Designing a nanobody for a CAP domain-containing protein from Mycobacterium genavense

The binder covers a surface made of a long loop, the helix that follows it, a short stretch of strand and the end of the chain. This patch belongs to a CAP domain-containing protein from Mycobacterium genavense, possibly shown here as a single domain. The binder is a nanobody (VHH) of 114 residues. All structures and binding effects described here are computed predictions, not measurements.

Target sequence: MYTAQRQNGCTTEPRLDGRLEEAARRHTDDVLNNPQLDGDLGTDGSTPSIRAEQAGFVGKVAETVAINPALSITGIEILNQWWWNPPLRAIMQDCSNTATGVWSANSLTRSVVVAVYGQPGTP

Starting nanobody: QVQLQESGGGLVQAGGSLRLSCAASGSLYSNYYMGWYRQAPGKQREFVAISSDTKIKYAGSVKGRFTISRDNAKNTVYLQMNSLEPEDTAVYYCNVEFGGVGYWGQGTQVTVSA

Predicted structure:
Amino acid sequence: MYTAQRQNGCTTEPRLDGRLEEAARRHTDDVLNNPQLDGDLGTDGSTPSIRAEQAGFVGKVAETVAINPALSITGIEILNQWWWNPPLRAIMQDCSNTATGVWSANSLTRSVVVAVYGQPGTP
Amino acid sequence: QVQLQESGGGLVQAGGSLRLSCAASGSLYSNYYMGWYRQAPGKQREFVAISSDTKIKYAGSVKGRFTISRDNAKNTVYLQMNSLEPEDTAVYYCNVEFGGVGYWGQGTQVTVSA
Repeated sequence: MYTAQRQNGCTTEPRLDGRLEEAARRHTDDVLNNPQLDGDLGTDGSTPSIRAEQAGFVGKVAETVAINPALSITGIEILNQWWWNPPLRAIMQDCSNTATGVWSANSLTRSVVVAVYGQPGTP
Repeated sequence: QVQLQESGGGLVQAGGSLRLSCAASGSLYSNYYMGWYRQAPGKQREFVAISSDTKIKYAGSVKGRFTISRDNAKNTVYLQMNSLEPEDTAVYYCNVEFGGVGYWGQGTQVTVSA
């Protein structure tokens, strides 16, 4: 994530934010436990903004999700998956995303990683 | 910037019906979520229903009784509430997720009397 912003010419690194980390954890657990999920919408109807708001974050958010077989994927491979997907790459490269939180979890058969990116202070 | 206007709340007897509307104005584009949440006194806000262009989801407690629909030309979401029960009494909030930002309406009161 930091590398993607530097490659896009950003002058500051995003900081880790515990509120965005909690939002990421919640959706990671939800996706891991509910294989029918395939995006940003949680089983409880929550969106990335609702999860971040409920965790106490004020600002604009975006989210990237990676779901892979547990035996076949590394963190570098996940970043490459997002990097070569233009909408997800744009999120990772956005210099306005000055806050971030990431969570990962695995089952016996699946790996889920959720990263949440935030722009503090503006709804 | 998006502004939301809810309408359609009121007092109804158990077994009755109400239709809520939420009109969104401002800079909206395609590919956004619109939905309904509710908050009963002393409880946390809870999910009711949500819609995108391709997906609809309901809370289990309202499935089969409530129907969400959208009019994208008017940027308006509707919630048809049938077979209302006293436990449905709450302030109902419209929510729009757009551009990474969640917008909330001021809420409309729904009261279901026995």

Residues are numbered sequentially along each chain, not by an antibody scheme. Every mutation is in the nanobody, and each trial is built on and compared with the best design so far, called the reference.

Trial 1. Is the Tyr33→Gln variant the better binder here? Prediction: no, it is worse. In CDR1, Tyr33 rests against Leu41 and Thr47 of the target's loop. The glutamine variant cannot be placed reliably on the target, perhaps because a smaller, polar side chain covers that spot poorly. The starting design remains the reference.

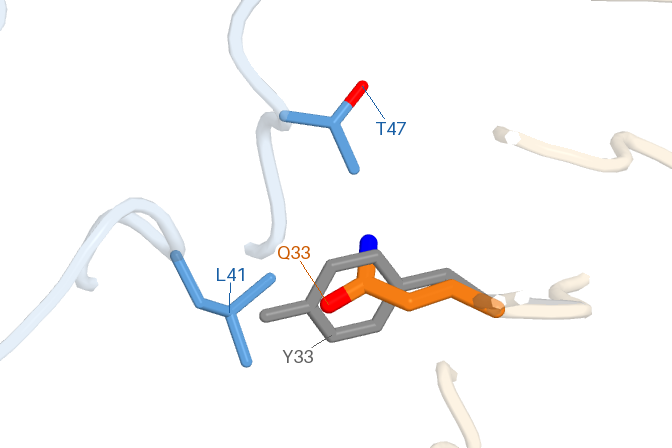
Tyr33→Gln laid onto the earlier design's pose near Leu41 and Thr47, with the old side chain gray, the new one orange and target residues blue. Each close-up shows one of several predicted models, with close polar atoms joined by dashes; the text goes by what most predictions agree on, which may be fewer bonds.

Trial 2. Is binding gained or reduced with Gly100→Asp? Prediction: reduced. Gly100, in CDR3, uses its backbone to hydrogen-bond with target Ser49 and with the backbone of target Val61. Such a close approach may leave little room for a side chain, although the variant's position is too uncertain to show this. Glycine stays.

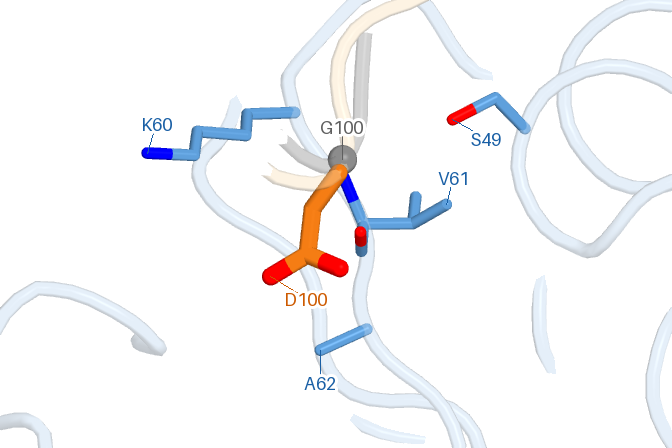
Gly100→Asp with target Ser49, Lys60, Val61 and Ala62.

Trial 3. Does Gly99→Asp reduce the binder's affinity for the target? Prediction: no, it raises it. Gly99 in CDR3 only grazes Lys60 on the target's strand, whereas aspartate forms a salt bridge with it. Elsewhere, binder Tyr33 gains a hydrogen bond to target Asp40, and binder Gly100 loses its bond to target Ser49. The new charge pair is the likeliest source of the gain, and Asp99 joins the reference.

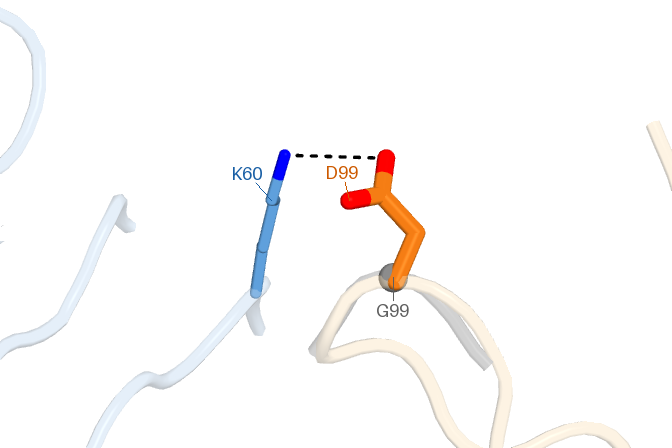
Gly99→Asp with target Lys60.

Trial 4. What is the expected binding outcome of Gly100→Glu? Prediction: greatly diminished binding. In the reference, Gly100 still bonds backbone to backbone with target Val61. With glutamate, no dependable arrangement of the complex emerges. The acid that suits position 99 evidently does not suit its neighbor, and the mutation is dropped.

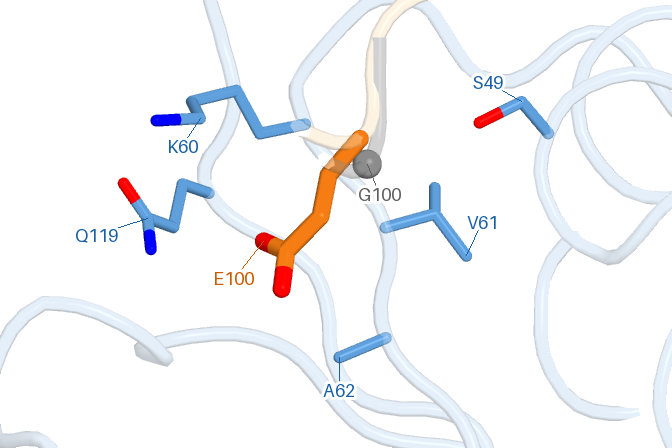
Gly100→Glu with target Ser49, Lys60, Val61, Ala62 and Gln119.

Trial 5. Gain, loss or no change from Glu97→Asn? Prediction: loss. Glu97 in CDR3 lies against target Thr47 and Ser49, where the loop runs into the helix, and hydrogen-bonds to Thr47 and the Ser49 backbone. Asparagine is shorter and uncharged, so it may be a poorer partner for these donors, but the variant's placement is uncertain. Glu97 is kept.

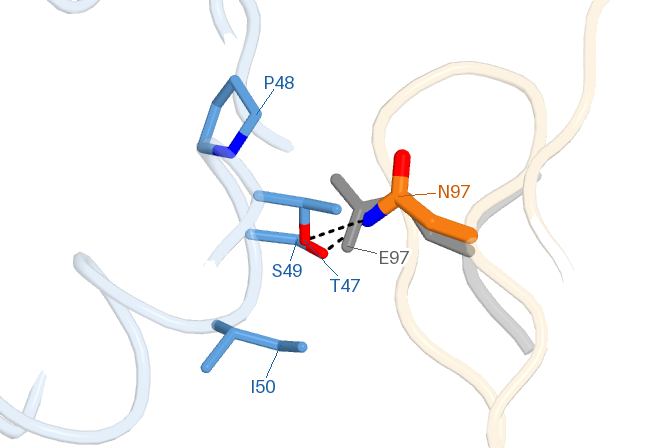
Glu97→Asn with target Thr47, Pro48, Ser49 and Ile50.

Trial 6. Does Glu97→Gly raise binding? Prediction: it doesn't; it lowers it sharply. Glycine removes the whole side chain that bonds to target Thr47 and Ser49, and the model finds no convincing fit. This suggests that the side chain helps anchor CDR3. The reference stands.

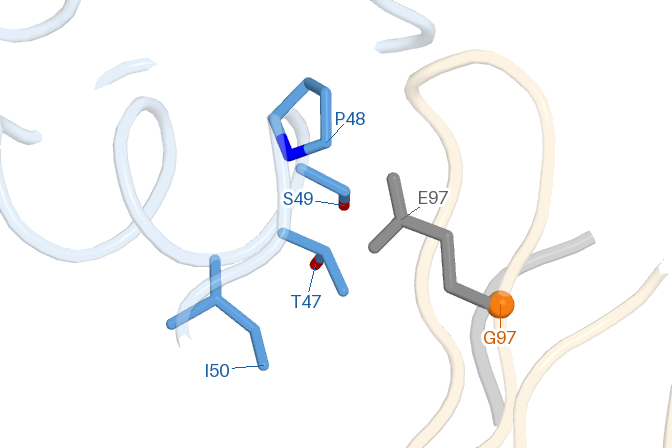
Glu97→Gly laid onto the earlier design's pose, with target Thr47, Pro48, Ser49 and Ile50.

Trial 7. Is the Glu97→Leu variant the better binder? Prediction: no, it is far worse. Leucine has roughly the bulk of glutamate, but its side chain cannot hydrogen-bond to target Thr47 or Ser49. Again the complex has no reliable geometry. Filling the space appears insufficient at this polar site, so Glu97 stays.

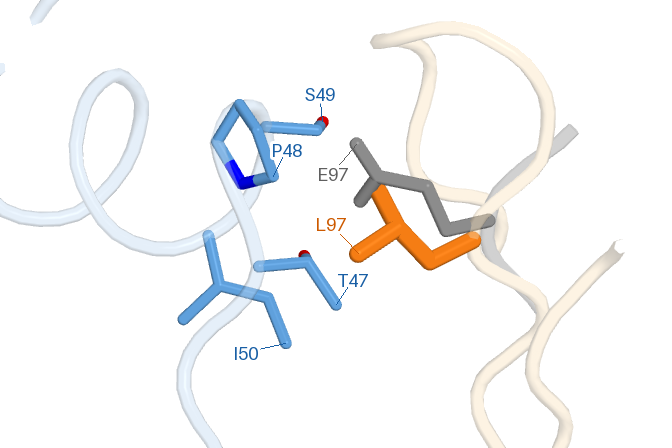
Glu97→Leu laid onto the earlier design's pose, with target Thr47, Pro48, Ser49 and Ile50.

Trial 8. Is binding gained or reduced with Gly102→Ile? Prediction: gained. Gly102 in CDR3 offers a backbone hydrogen bond to target Ser49. Isoleucine instead settles against Ile50 of the target's helix, a hydrophobic pairing that plausibly explains the improvement. Binder Gly100 recovers its bond to target Ser49 and binder Lys55 meets target Leu41, while framework Tyr37 loses its bond to the backbone of target Gly45. Ile102 is carried forward.

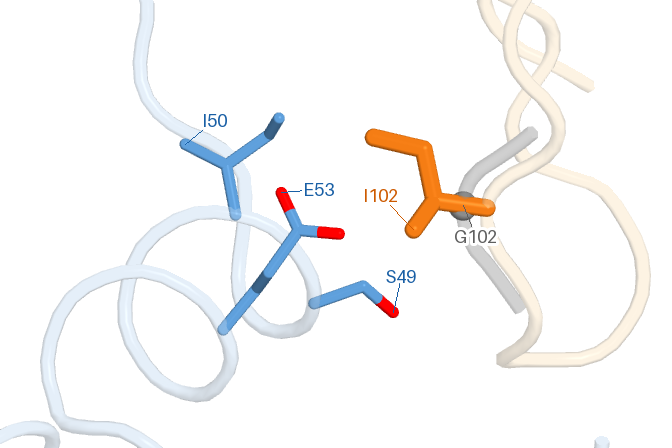
Gly102→Ile with target Ser49, Ile50 and Glu53.

Trial 9. Does Asp99→Tyr reduce affinity for the target? Prediction: yes, it reduces it. The salt bridge to target Lys60 disappears, and tyrosine hardly reaches the lysine. Binder Ile102 adds contact with target Ser49 and Glu53, apparently too little to compensate. This supports the value of a negative charge at position 99, and aspartate is retained.

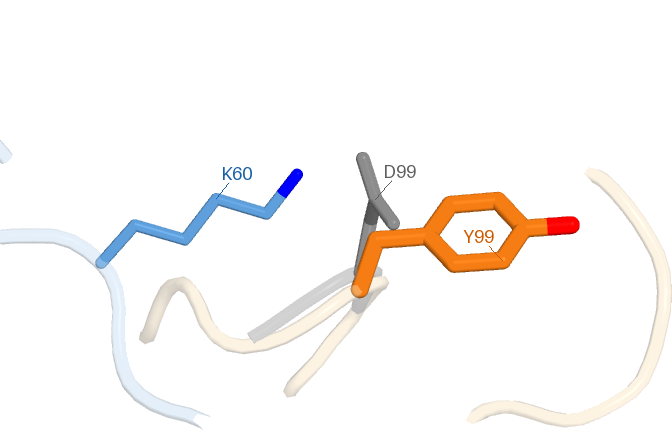
Asp99→Tyr with target Lys60.

Trial 10. What is the expected outcome of Gly100→Gln? Prediction: probably diminished binding. Glutamine keeps the backbone bond to target Ser49 and touches target Val61, but loses the backbone pairing with that valine. Binder Ile102 picks up contact with target Glu53. Since this side chain is neutral, charge alone seems not to be the trouble at position 100. The reference is unchanged.

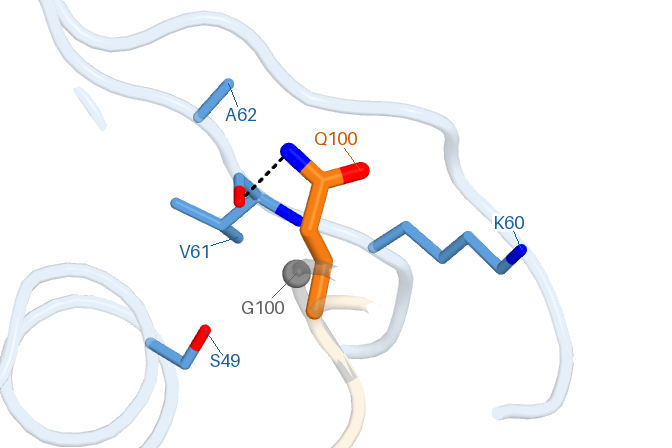
Gly100→Gln with target Ser49, Lys60, Val61 and Ala62.

Trial 11. Gain, loss or no change from Glu97→His? Prediction: loss. In the current reference, Glu97 hydrogen-bonds to target Thr47 and Ser49, while histidine engages only Thr47. Binder Ile102 gains contact with target Ser49, and binder Lys55 leaves target Leu41. A polar ring seems only a partial substitute for a carboxylate, and it is not adopted.

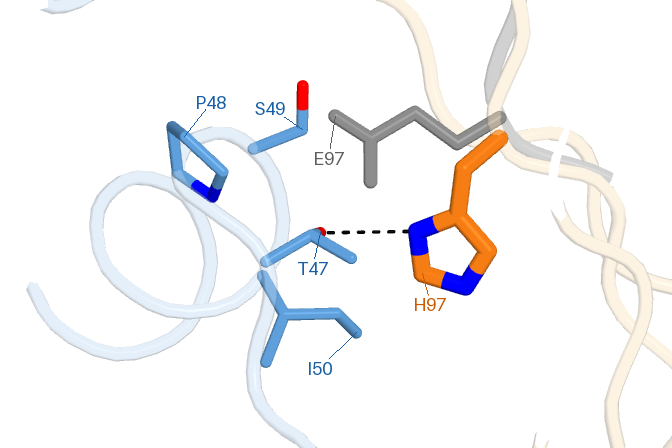
Glu97→His with target Thr47, Pro48, Ser49 and Ile50.

Trial 12. Does Glu97→Leu raise binding now that Ile102 is present? Prediction: it doesn't; it lowers it greatly. Leucine again cannot supply glutamate's bonds to target Thr47 and Ser49, and the variant has no trustworthy placement. The nearby hydrophobic contact does not appear to make up for them. Glu97 remains.

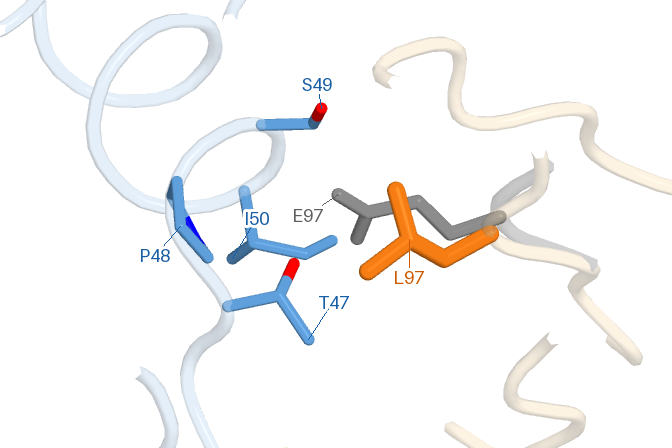
Glu97→Leu laid onto the earlier design's pose, with target Thr47, Pro48, Ser49 and Ile50.

Trial 13. Is the Gly100→Arg variant the better binder? Prediction: no, it is worse. Arginine gives up glycine's backbone bonds to target Ser49 and Val61 and lies against target Lys60, a like charge. Binder Glu97 fits less closely against target Ser49, though binder Ile102 gains contact with that serine and target Glu53. A positive side chain thus fails to help too, and glycine is kept.

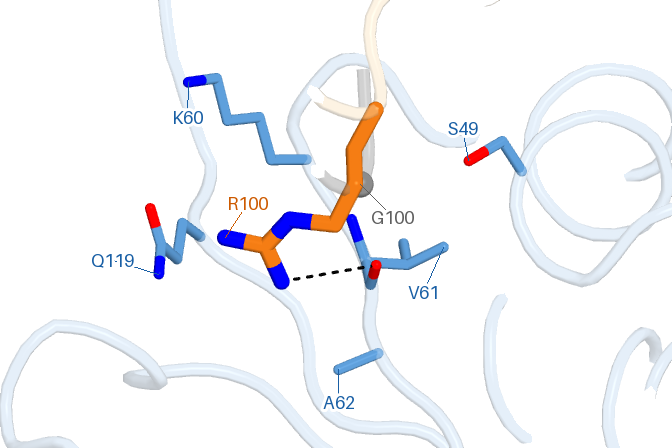
Gly100→Arg with target Ser49, Lys60, Val61, Ala62 and Gln119.

Trial 14. Is binding gained or reduced with Glu97→Asp? Prediction: gained. Aspartate preserves the hydrogen bonds to target Thr47 and Ser49, although it no longer presses against the serine. Binder Ile102 also reaches target Glu53. The contacts do not clearly explain the gain, but a shorter, less flexible carboxylate may make the same bonds at lower cost. Asp97 enters the reference.

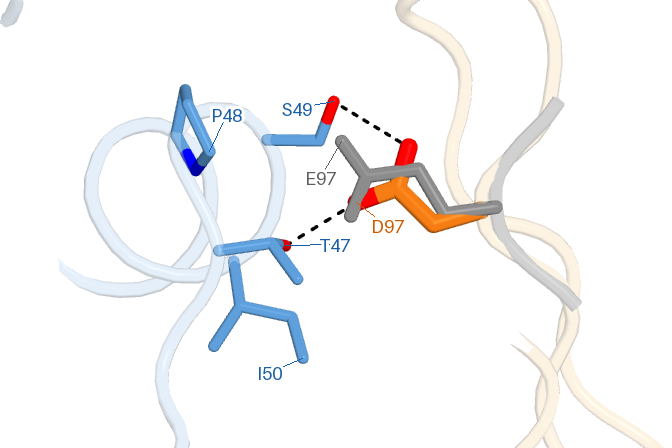
Glu97→Asp with target Thr47, Pro48, Ser49 and Ile50.

Trial 15. Does Gly100→Phe reduce affinity for the target? Prediction: yes, it reduces it greatly. The backbone bonds to target Ser49 and Val61 survive, and phenylalanine adds contact with target Lys60, Val61 and Ala62. The contacts therefore do not account for the loss. Crowding, or strain in a backbone shape that favors glycine, is a possible cause. The mutation is discarded.

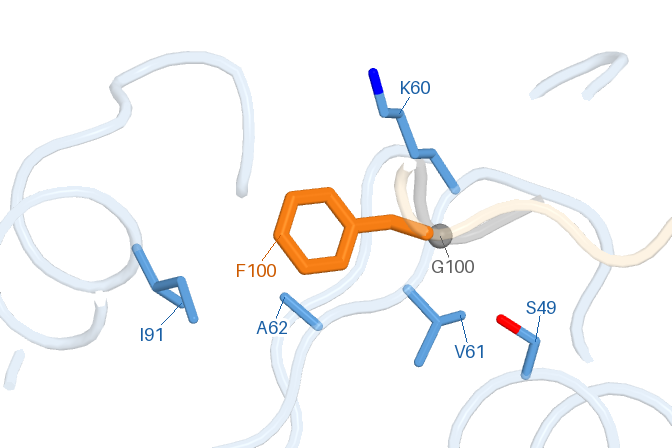
Gly100→Phe with target Ser49, Lys60, Val61, Ala62 and Ile91.

Trial 16. What is the expected outcome of reverting with Ile102→Gly? Prediction: probably diminished binding. Ile102 now covers Ser49, Ile50 and Glu53 on the target's helix, while glycine only brushes Ser49. Binder Gly100 also loses its bond to that serine. Binder Tyr37 regains its bond to target Gly45, and binder Lys57 and Asn95 meet target Leu41 and Ile50 respectively. These seem not to replace the lost helix coverage, so Ile102 stays.

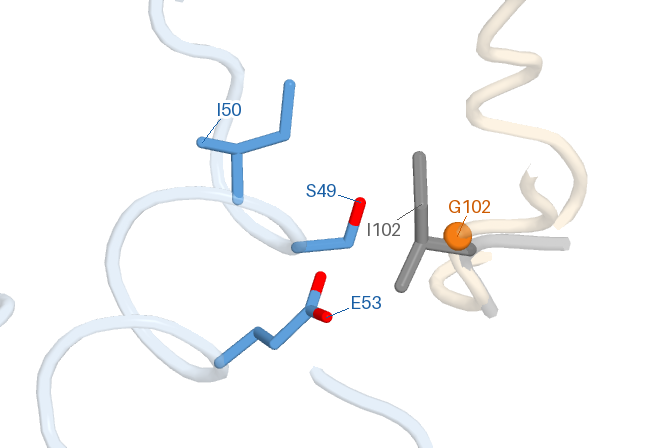
Ile102→Gly with target Ser49, Ile50 and Glu53.

Trial 17. Gain, loss or no change from Gly100→Glu in the present reference? Prediction: loss. This time glutamate keeps the backbone bonds to target Ser49 and Val61, and its side chain lies along target Lys60 and Val61. As with phenylalanine, the contacts leave the result unexplained, though it fits a preference for no side chain here. Glycine stays.

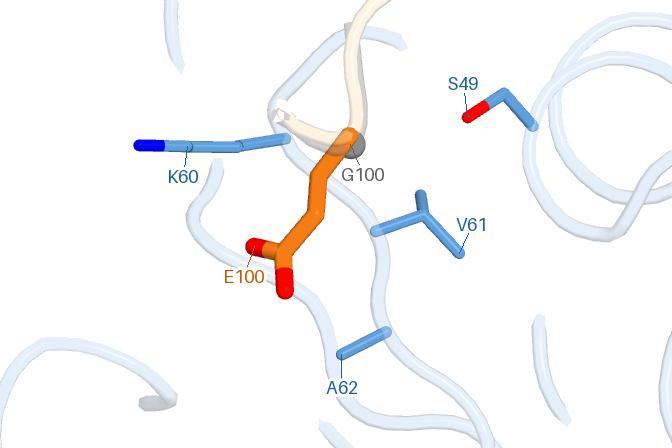
Gly100→Glu with target Ser49, Lys60, Val61 and Ala62.

Trial 18. Does Tyr33→Arg/Val101→Tyr raise binding? Prediction: it does. Tyr33 hydrogen-bonds to target Asp40 and touches Leu41 and Thr47. Arginine forms a salt bridge with Asp40 and keeps the Thr47 contact, but leaves Leu41. In CDR3, Val101 touches target Lys60 and Pro123, and the larger tyrosine extends to target Gly59 as well. Binder Gln1 gains a hydrogen bond to the Pro123 backbone and binder Tyr103 leans on that proline, while binder Asp97 loses its bond to target Ser49. Either mutation or both could be responsible, and both are carried forward.

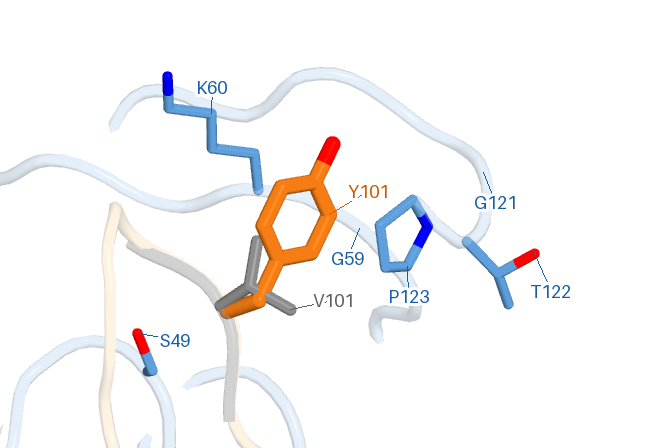
Val101→Tyr with target Ser49, Gly59, Lys60, Gly121, Thr122 and Pro123.

Trial 19. Is the Arg33→Asn variant the better binder? Prediction: no, it is worse. Short, neutral asparagine loses the salt bridge to target Asp40 and scarcely meets target Thr47. Binder Asp97 regains its bond to target Ser49, but binder Gln1, Lys57 and Ile102 lose their links to target Pro123, Gly45 and Ser49 respectively. Arginine's reach and charge appear useful, although this does not show that it beats the original tyrosine. Arg33 is kept.

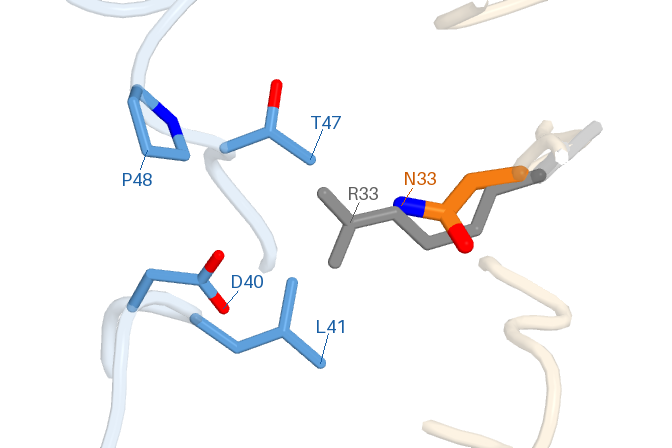
Arg33→Asn with target Asp40, Leu41, Thr47 and Pro48.

The best design overall is the one from trial 18, carrying Tyr33→Arg/Glu97→Asp/Gly99→Asp/Val101→Tyr/Gly102→Ile. It is predicted to bind far better than the starting nanobody, and its interface is modelled with confidence.

Final nanobody: QVQLQESGGGLVQAGGSLRLSCAASGSLYSNYRMGWYRQAPGKQREFVAISSDTKIKYAGSVKGRFTISRDNAKNTVYLQMNSLEPEDTAVYYCNVDFDGYIYWGQGTQVTVSA

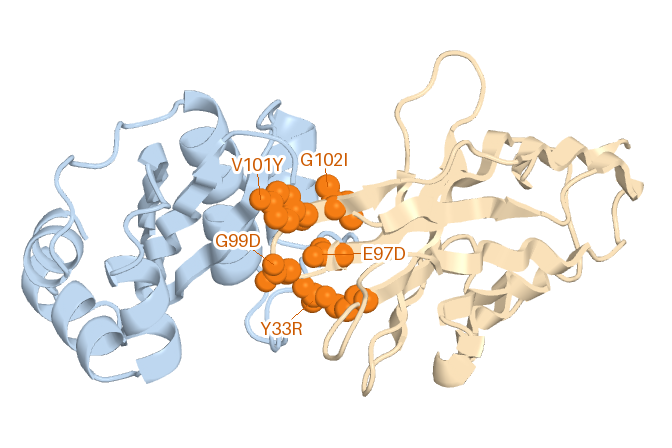
The whole final complex, with the target pale blue, the binder pale orange and the side chains that differ from the start shown as orange spheres.

What does this target want from a binder? The predictions place most of the tested demands on CDR3. They favor a carboxylate at position 97 facing target Thr47, with aspartate ahead of glutamate, and an aspartate at 99 to pair with target Lys60. They favor glycine at 100, its backbone against target Ser49 and Val61, and a hydrophobic side chain such as isoleucine at 102 over target Ile50. Arginine at 33, facing target Asp40, and tyrosine at 101, near target Lys60 and Pro123, are favored as a pair.

Other modelled contacts come from residues that are never mutated here. Binder Lys55 forms a salt bridge with target Asp38, binder Phe47, Ile50 and Lys57 lie along the target's loop, and binder Tyr37 and Trp104 meet its helix.

The predictions argue against any of the tested side chains at 100, even those that add contact. They also disfavor giving up the acid at 97 or 99, stripping the side chain from 102, and placing a neutral amide at 33.